The target is bacteriophage lambda head decoration protein D: MGLQPVKTTFSSGVPVWQKVDQTAQGGFVLDTTGLTLGNTIAAGTAIVIDEATRKAKPTTADTDTPAGLLYEDVKIEVGATLDVVIAGTIYARRGPAVSAALKAKMPRITFSNSF

The starting antibody Fv, numbered sequentially along each chain: VH: EVQLVESGGGLVQPGGSLRLSCAASGFTISDYYMHWVRQAPGKGLEWVAYISTGDDETSYADSVKGRFTISADTSKNTAYLQMNSLRAEDTAVYYCARDGQPADDYPYIIKNYHFEYWGQGTLVTVSS VL: DIQMTQSPSSLSASVGDRVTITCRASQSIKDYLAWYQQKPGKAPKLLIYSADYLQSGVPSRFSGSRSGTDFTLTISSLQPEDFATYYCQQAKSFPLTFGQGTKVEIK

Modelled complex:
């Protein structure tokens, strides 16, 4: 019987994830187009991926189709890598706001308003 | 090119008021965060206040809260620092600075505030 | 408030020397740190932001690095124009705070 590993991750010294059930395999490279180098993308950001190129970037519109949420904070720089959580439970108040339209497209992620 | 010119400094008695101006050129202040940073004679740098001029979000150092007000007039492309109830420890050169971060509304961006452009400074002396 | 402690308070070095200045944060600030140079009677000048990003127009002899809460500004080969006071500044949380400064003097 396969149990998914349970991870607790710290972002800014406070855990953002209550439970990570599954990440998208293989990791991704950040597409920095339109982003300011040296800033940080917060853990819990909704992420669009391109499987053909293995590149990922934040959503910019409610019409985007996110693959999941960013696992941990990522510094915006050329060649930055990131992991995308596709199933799990996030402490919603500890991450960036995610619109209801985007949440509806990620049914395997629970946005908990508990602490 | 980007320029910031402070004015309005001078000698003032304790308890008095001054308004500092920061005239900006070469960019639109509503597109950036603006700061005031001060330096007492012979001392280090102290951040004073910040404004996002597009949405009037502000923050202040504890040493000036309730006494100083940062503001902007986008039609004049000018930031201001209203200083009330001045004390001797407010004596300093006051710099305005433009943040290197463009103002934006992406909630997922954690801003790395830094002072990219600085004015020449204006001296405020608070003395009896 | 996050306190930034610089070391040393001052140093003397010769032209051509490698100079390092350290700044320690009182808590984690990740890469939210900038370095400034200030010459007497002048406004500060941004050298480095986000711990290790060199500002446009700044000579490549300047570099920044981070190890945990310790940040280092390195001047790989000191030049006569590098005589100045250097400040670090954290950007993690308001109030934004500076280190106390490091004065670099040419021998």
């Amino acid at each position: 019987m396969g149990l998914q590993p349970v991870k607790t991750t710290f972002s800014s010294g406070v855990p953002v994830w209550q439970k990570v059930d599954q990440t998208a395999q293989g990791g991704f490279v950040l597409d920095t187009t339109g982003l300011t180098l040296g800033n940080t993308i917060a853990a819990g950001t909704a992420i669009v991926i391109d499987e053909a190129t293995r590149k990922a970037k934040p959503t910019t519109a409610d019409t985007d189709t996110p693959a999941g949420l960013l696992y941990e904070d990522v510094k915006i720089e050329v060649g930055a890598t990131l992991d995308v959580v596709i199933a799990g439970t996030i402490y919603a108040r500890r991450g960036p706001a995610v619109s209801a339209a985007l949440k509806a497209k990620m049914p395997r992620i629970t946005f908990s308003n508990s602490f | 090119e980007v320029q910031l010119v402070e004015s309005g400094g001078g000698l003032v008695q304790p308890g008095g008021s001054l308004r500092l101006s920061c005239a900006a050129s070469g960019f639109t202040i509503s597109d950036y965060y603006m700061h005031w940073v001060r330096q007492a004679p012979g001392k280090g740098l102290e951040w004073v206040a910040y404004i996002s001029t597009g949405d009037d979000e502000t923050s202040y150092a504890d040493s000036v809260k309730g006494r100083f007000t940062i503001s902007a007039d986008t039609s004049k492309n000018t930031a201001y620092l209203q200083m009330n109830s001045l004390r001797a420890e407010d004596t300093a050169v006051y710099y305005c600075a433009r943040d290197g971060q463009p103002a934006d509304d992406y909630p997922y961006i954690i801003k790395n505030y830094h002072f990219e452009y600085w004015g020449q400074g204006t001296l405020v002396t608070v003395s009896s | 408030d996050i306190q930034m402690t610089q070391s040393p308070s001052s140093l003397s070095a010769s032209v051509g020397d490698r100079v390092t200045i350290t700044c320690r944060a009182s808590q984690s600030i990740k890469d939210y740190l900038a370095w400034y140079q200030q010459k007497p009677g002048k406004a500060p000048k941004l050298l480095i932001y986000s711990a290790d990003y060199l500002q446009s127009g700044v000579p490549s002899r300047f570099s920044g690095s981070r190890s945990g809460t310790d940040f280092t500004l390195t001047i790989s080969s000191l030049q006569p124009e590098d005589f100045a006071t250097y400040y670090c500044q954290q950007a993690k949380s308001f109030p934004l705070t500076f280190g106390q400064g490091t004065k670099v003097e040419i021998k």

All structures and binding effects described here are computed predictions, not measurements.

Step 1. Heavy-chain Asp104, in CDR-H3, has no lasting contact with the target. Does predicted binding go down after D104N?

Result: No, it goes up, and the edit is kept. Asn104 makes no lasting contact either, but heavy-chain Tyr106 now rests against target Thr60, while light-chain Tyr53 loses a hydrogen bond to the backbone of target Ile76. Removing the charge may help indirectly, by changing how the loop sits.

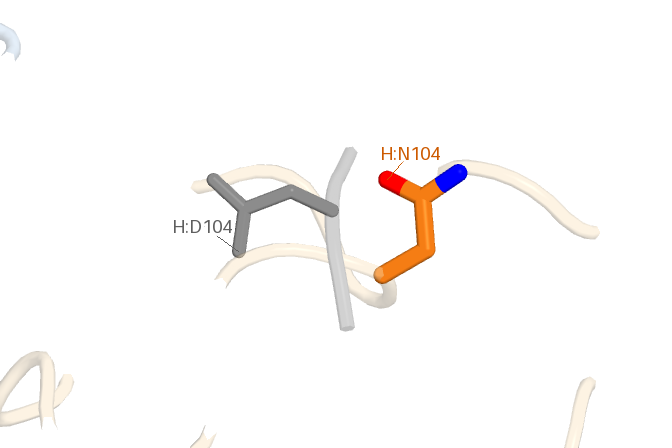
Heavy-chain D104N, with the old side chain gray and the new one orange; target residues, blue in close-ups, are too distant to appear. In every panel, a dashed line is a polar contact in that particular model; some don't hold up in repeat predictions, and the text doesn't count them.

Step 2. Heavy-chain Gly54 and Asp55, in CDR-H2, have no regular target partners. Are G54Y and D55E together favourable for binding?

Result: Yes, they are predicted to be favourable, and both carry forward. Neither new residue engages the target at this stage, and light-chain Asp52 comes near the similarly charged target Glu77. These contacts do not explain the gain.

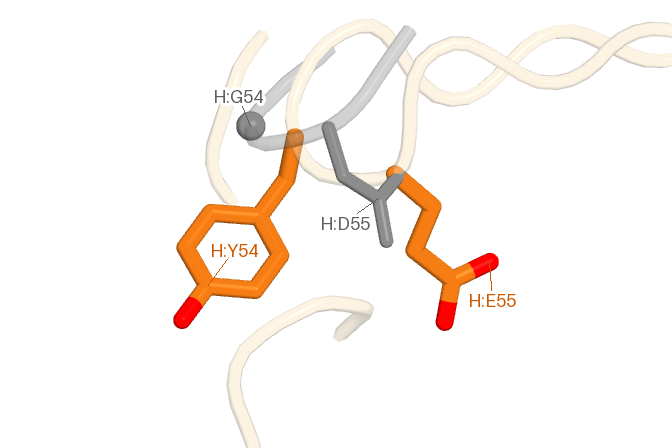
Heavy-chain G54Y and D55E, with no target residue near enough to draw.

Step 3. Light-chain Gln27, in CDR-L1, makes no consistent target contact. Say we introduce Q27V: gain, loss, or no real change?

Result: No real change in predicted binding. Valine finds no partner either, and the best design so far keeps Gln27.

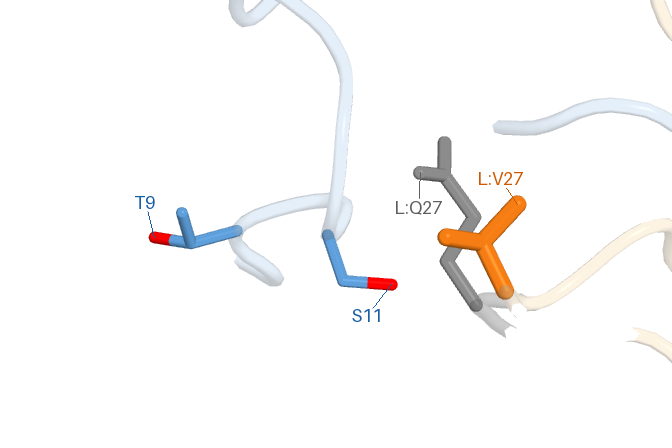
Light-chain Q27V with target Thr9 and Ser11.

Step 4. Heavy-chain Ile110, in CDR-H3, forms a backbone-to-backbone hydrogen bond with target Thr40 and nestles against target Thr40, Ala42 and Asp73. Does I110Y lower predicted binding?

Result: Yes, sharply, so Ile110 stays. Tyrosine holds the backbone bond but loses target Asp73, and the binder shifts. Despite new contacts elsewhere, heavy-chain Tyr108 loses its backbone bond to target Ala42 and its contact with target Pro58. The ring is probably too bulky to fit without displacing the loop.

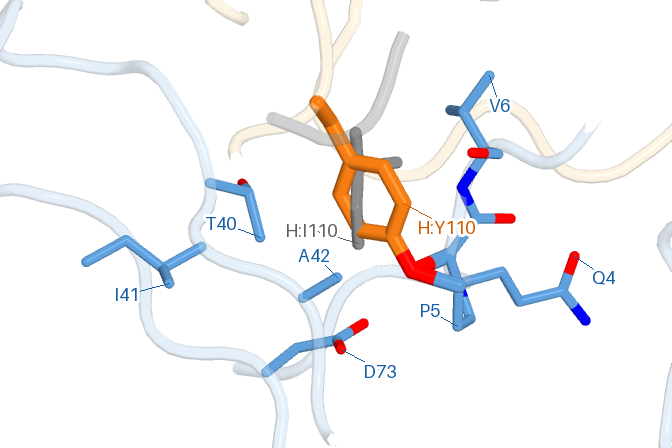
Heavy-chain I110Y with target residues including Thr40, Ile41, Ala42 and Asp73.

Step 5. Heavy-chain Tyr108 pairs its backbone with target Ala42 and lies against target Thr45, Pro58 and Pro96. Light-chain Tyr53, in CDR-L2, covers target Leu37, Gly38 and Lys75 and hydrogen-bonds to target Glu77. Is combining heavy-chain Y108I with light-chain Y53W favourable?

Result: No, the prediction is strongly unfavourable, and both are dropped. The binder cannot be placed reliably, so there are no new contacts to explain the loss.

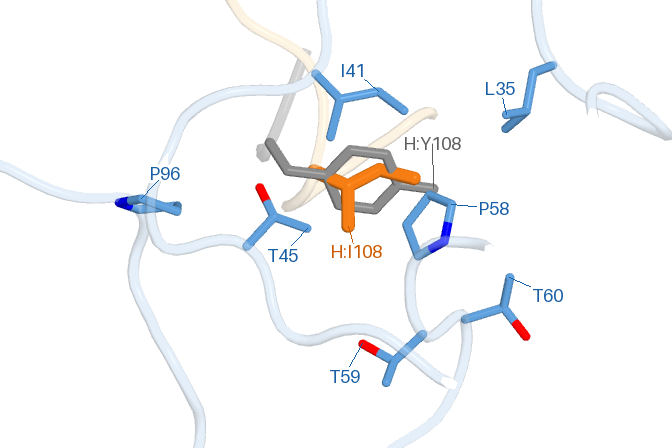
Heavy-chain Y108I with target residues including Thr45, Pro58 and Pro96.

Step 6. Heavy-chain Ile109 leans on target Asn39, and light-chain Tyr32, in CDR-L1, grazes target Thr40 and Asp73. Suppose we make heavy-chain I109H and light-chain Y32H: gain, loss, or no real change?

Result: A large predicted loss, and neither is kept. The binder moves, leaving His109 only brushing target Thr40 and Ile76, and His32 faintly touching target Thr40. Polar histidine may be a poor substitute for isoleucine's packing, though either edit could be responsible.

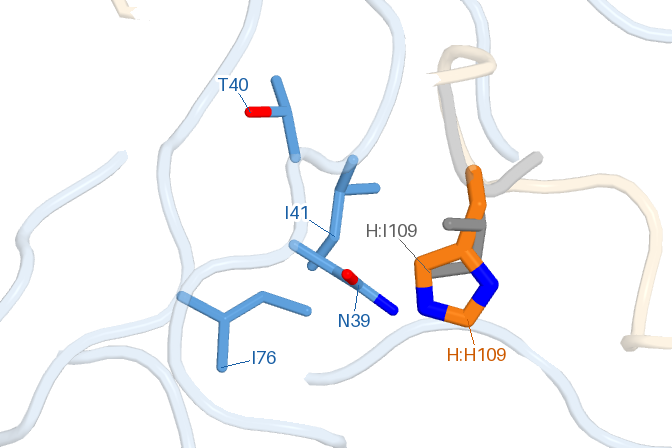
Heavy-chain I109H with target Asn39, Thr40, Ile41 and Ile76.

Step 7. Heavy-chain Tyr108 meets target Ala42, Thr45, Pro58 and Pro96, while light-chain Tyr53 meets target Leu37, Gly38, Lys75 and Glu77. Does predicted binding fall with heavy-chain Y108W and light-chain Y53D?

Result: Yes, steeply, and both are discarded. Trp108 keeps the old contacts, adding target Ile41 and a hydrogen bond to the backbone of target Thr59. Asp53 trades its predecessor's contacts for a salt bridge to target Lys75. As the binder shifts, light-chain Asp31 loses that lysine and light-chain Ser50 loses its hydrogen bond to target Gly38. This light-chain disruption may outweigh anything tryptophan adds.

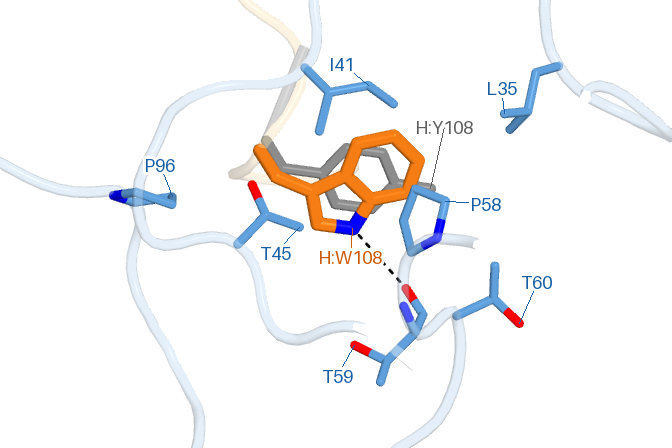
Heavy-chain Y108W with target residues including Ile41, Thr45, Pro58, Thr59 and Pro96.

Step 8. Light-chain Gln27 still has no stable target partner. Is Q27Y a favourable edit?

Result: It is predicted to be neutral and is not adopted. Tyrosine merely skims target Ser11, probably too lightly to matter.

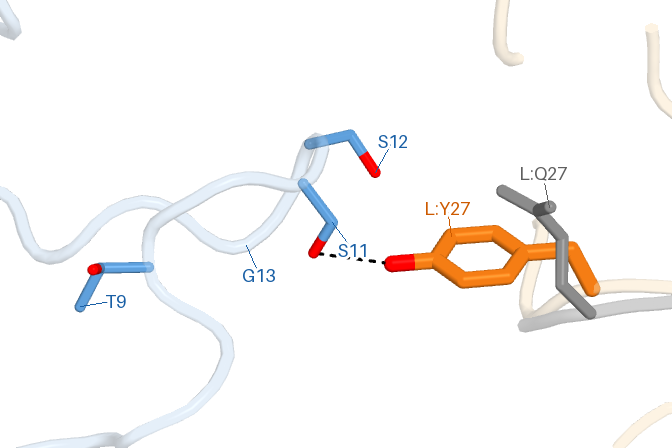
Light-chain Q27Y with target Thr9, Ser11, Ser12 and Gly13.

Step 9. Heavy-chain Tyr108 reaches target Ala42, Thr45, Pro58 and Pro96, and heavy-chain Ile110 reaches target Thr40, Ala42 and Asp73. With Y108L and I110V, is there a gain, a loss, or no real change?

Result: A large loss in computed binding, so neither carries forward. Both backbone bonds survive a shift of the binder, but Leu108 gives up target Thr45 and Pro58, and Val110 gives up target Asp73. Backbone pairing seems insufficient when smaller side chains leave the surface uncovered.

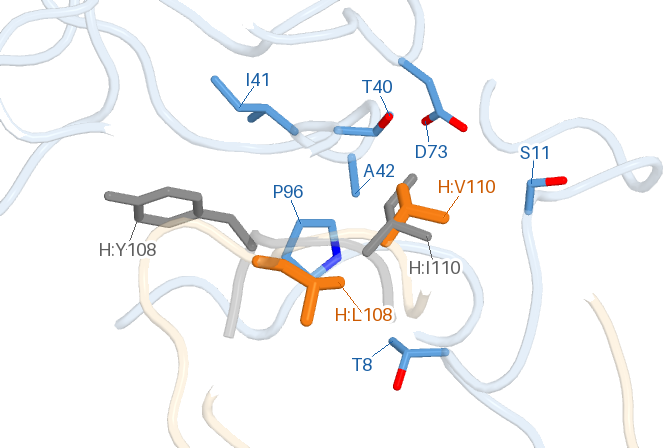
Heavy-chain Y108L and I110V with target residues including Thr40, Ala42, Asp73 and Pro96.

Step 10. Light-chain Asp31 forms a salt bridge with target Lys75, and neighbouring Tyr32 lightly touches target Thr40 and Asp73. Do D31F and Y32A weaken predicted binding?

Result: Yes, greatly, and both are set aside. Phe31 only grazes target Lys75, Ala32 has no lasting contact, and light-chain Tyr53 loses its hydrogen bond to target Glu77. Removing a charge pair and the adjacent ring together is the likely cost.

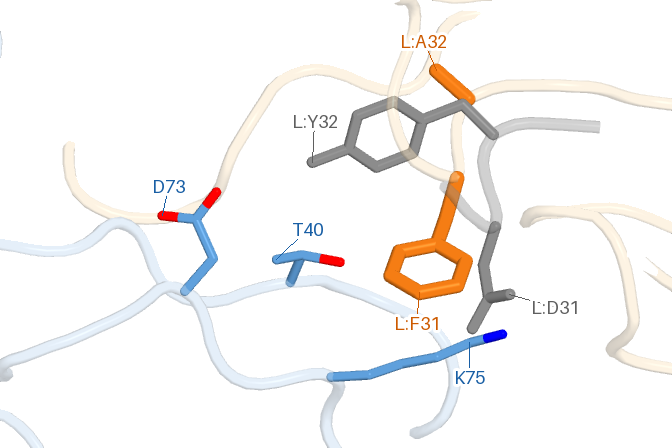
Light-chain D31F and Y32A with target Thr40, Asp73 and Lys75.

Step 11. Heavy-chain Tyr108 and Ile110 pair their backbones with target Ala42 and Thr40, respectively. Would Y108R with I110Y be favourable?

Result: No, the pair is modelled as highly unfavourable and is dropped. Arg108 just reaches target Pro96, and Tyr110 brushes target Leu35, Asn39, Thr40 and Ile76. The backbone bonds pass to heavy-chain Ile109 and Lys111, suggesting that the loop slips by one residue to accommodate the new side chains.

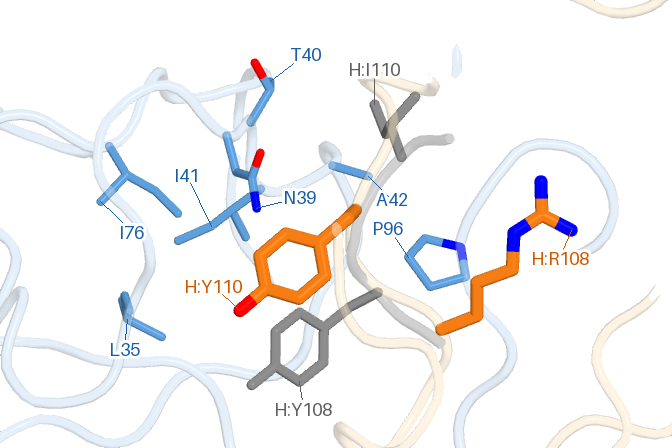
Heavy-chain Y108R and I110Y with target residues including Asn39, Thr40, Ala42 and Pro96.

Step 12. Heavy-chain Tyr106 rests on target Thr60, and heavy-chain Tyr108 on target Thr45, Pro58 and Pro96. Say we introduce Y106L and Y108R: gain, loss, or no real change?

Result: A large predicted loss, leaving the best design so far unchanged. No dependable binding arrangement emerges. Losing both rings and bringing a charge to the nonpolar prolines may be the cause, but no contacts confirm this.

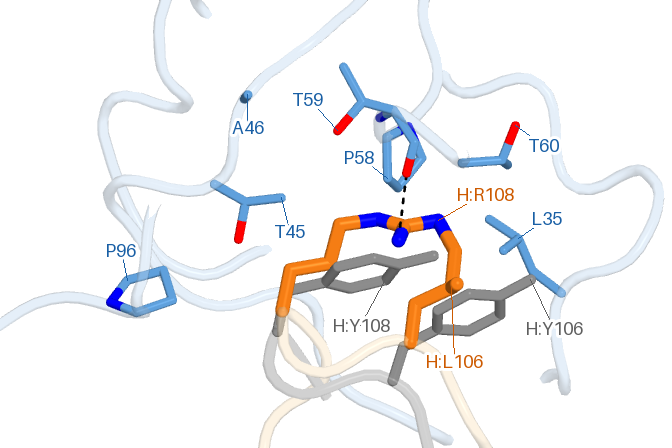
Heavy-chain Y106L and Y108R with target residues including Thr45, Pro58, Thr60 and Pro96.

Step 13. Heavy-chain Asp105 skims target Asn39, while light-chain Tyr53 contacts target Leu37, Gly38, Lys75 and Glu77. Does predicted binding drop after heavy-chain D105L and light-chain Y53R?

Result: Yes, by a wide margin, and neither is retained. Arginine might be repelled by target Lys75, but the binder's placement is too uncertain to show why the pair fares badly.

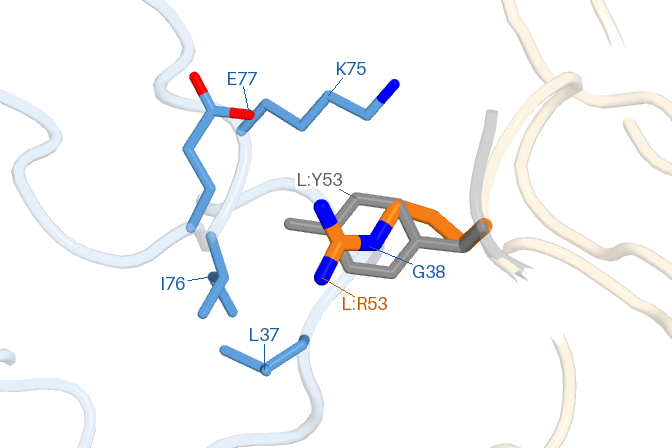
Light-chain Y53R with target Leu37, Gly38, Lys75, Ile76 and Glu77.

Step 14. Light-chain Tyr32 grazes target Thr40 and Asp73, and light-chain Tyr49, in the framework, hydrogen-bonds to the backbone of target Leu37. Are Y32F and Y49W favourable together?

Result: Yes, predicted binding improves, and both are kept. Phe32 settles against target Thr40, and Trp49 exchanges the hydrogen bond for packing against target Gly38. Light-chain Tyr53 loses its bond to target Glu77. Closer aromatic packing plausibly outweighs the lost bonds, though neither edit can be credited alone.

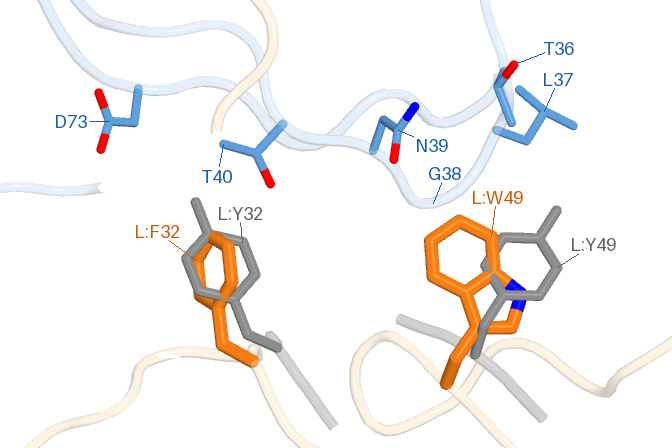
Light-chain Y32F and Y49W with target residues including Leu37, Gly38, Thr40 and Asp73.

The best design overall, predicted to bind far better than the start, carries heavy-chain G54Y, D55E and D104N with light-chain Y32F and Y49W: VH: EVQLVESGGGLVQPGGSLRLSCAASGFTISDYYMHWVRQAPGKGLEWVAYISTYEDETSYADSVKGRFTISADTSKNTAYLQMNSLRAEDTAVYYCARDGQPANDYPYIIKNYHFEYWGQGTLVTVSS VL: DIQMTQSPSSLSASVGDRVTITCRASQSIKDFLAWYQQKPGKAPKLLIWSADYLQSGVPSRFSGSRSGTDFTLTISSLQPEDFATYYCQQAKSFPLTFGQGTKVEIK

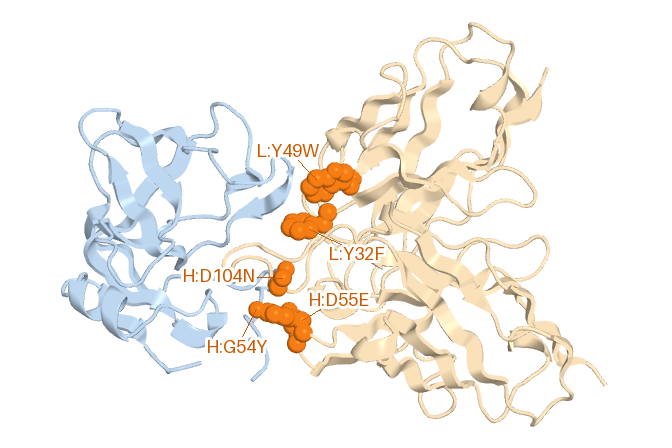
The final complex, with the target pale blue, the binder pale orange and the changed side chains as orange spheres.

The predictions favour a CDR-H3 whose backbone pairs with target Thr40 and Ala42. Heavy-chain position 110 suits isoleucine, while Tyr108 spreads a ring over target Thr45, Pro58 and Pro96. Heavy-chain Tyr106 and Ile109 extend this packing, and in the final model heavy-chain Glu55 hydrogen-bonds to target Thr8.

On the light chain, they favour acidic Asp31 and Asp52 around target Lys75, basic Lys30 opposite target Asp73, and Ser50 hydrogen-bonded to the backbone of target Gly38. Aromatic light-chain Phe32, Trp49 and Tyr53 together cover target Leu37, Gly38 and Thr40, whereas the edits at light-chain position 27 make little difference.

The clearest predicted liability is tyrosine at heavy-chain position 110. The predictions also discourage replacing heavy-chain Tyr108 or Ile109, or light-chain Asp31 or Tyr53, although that evidence comes entirely from paired edits.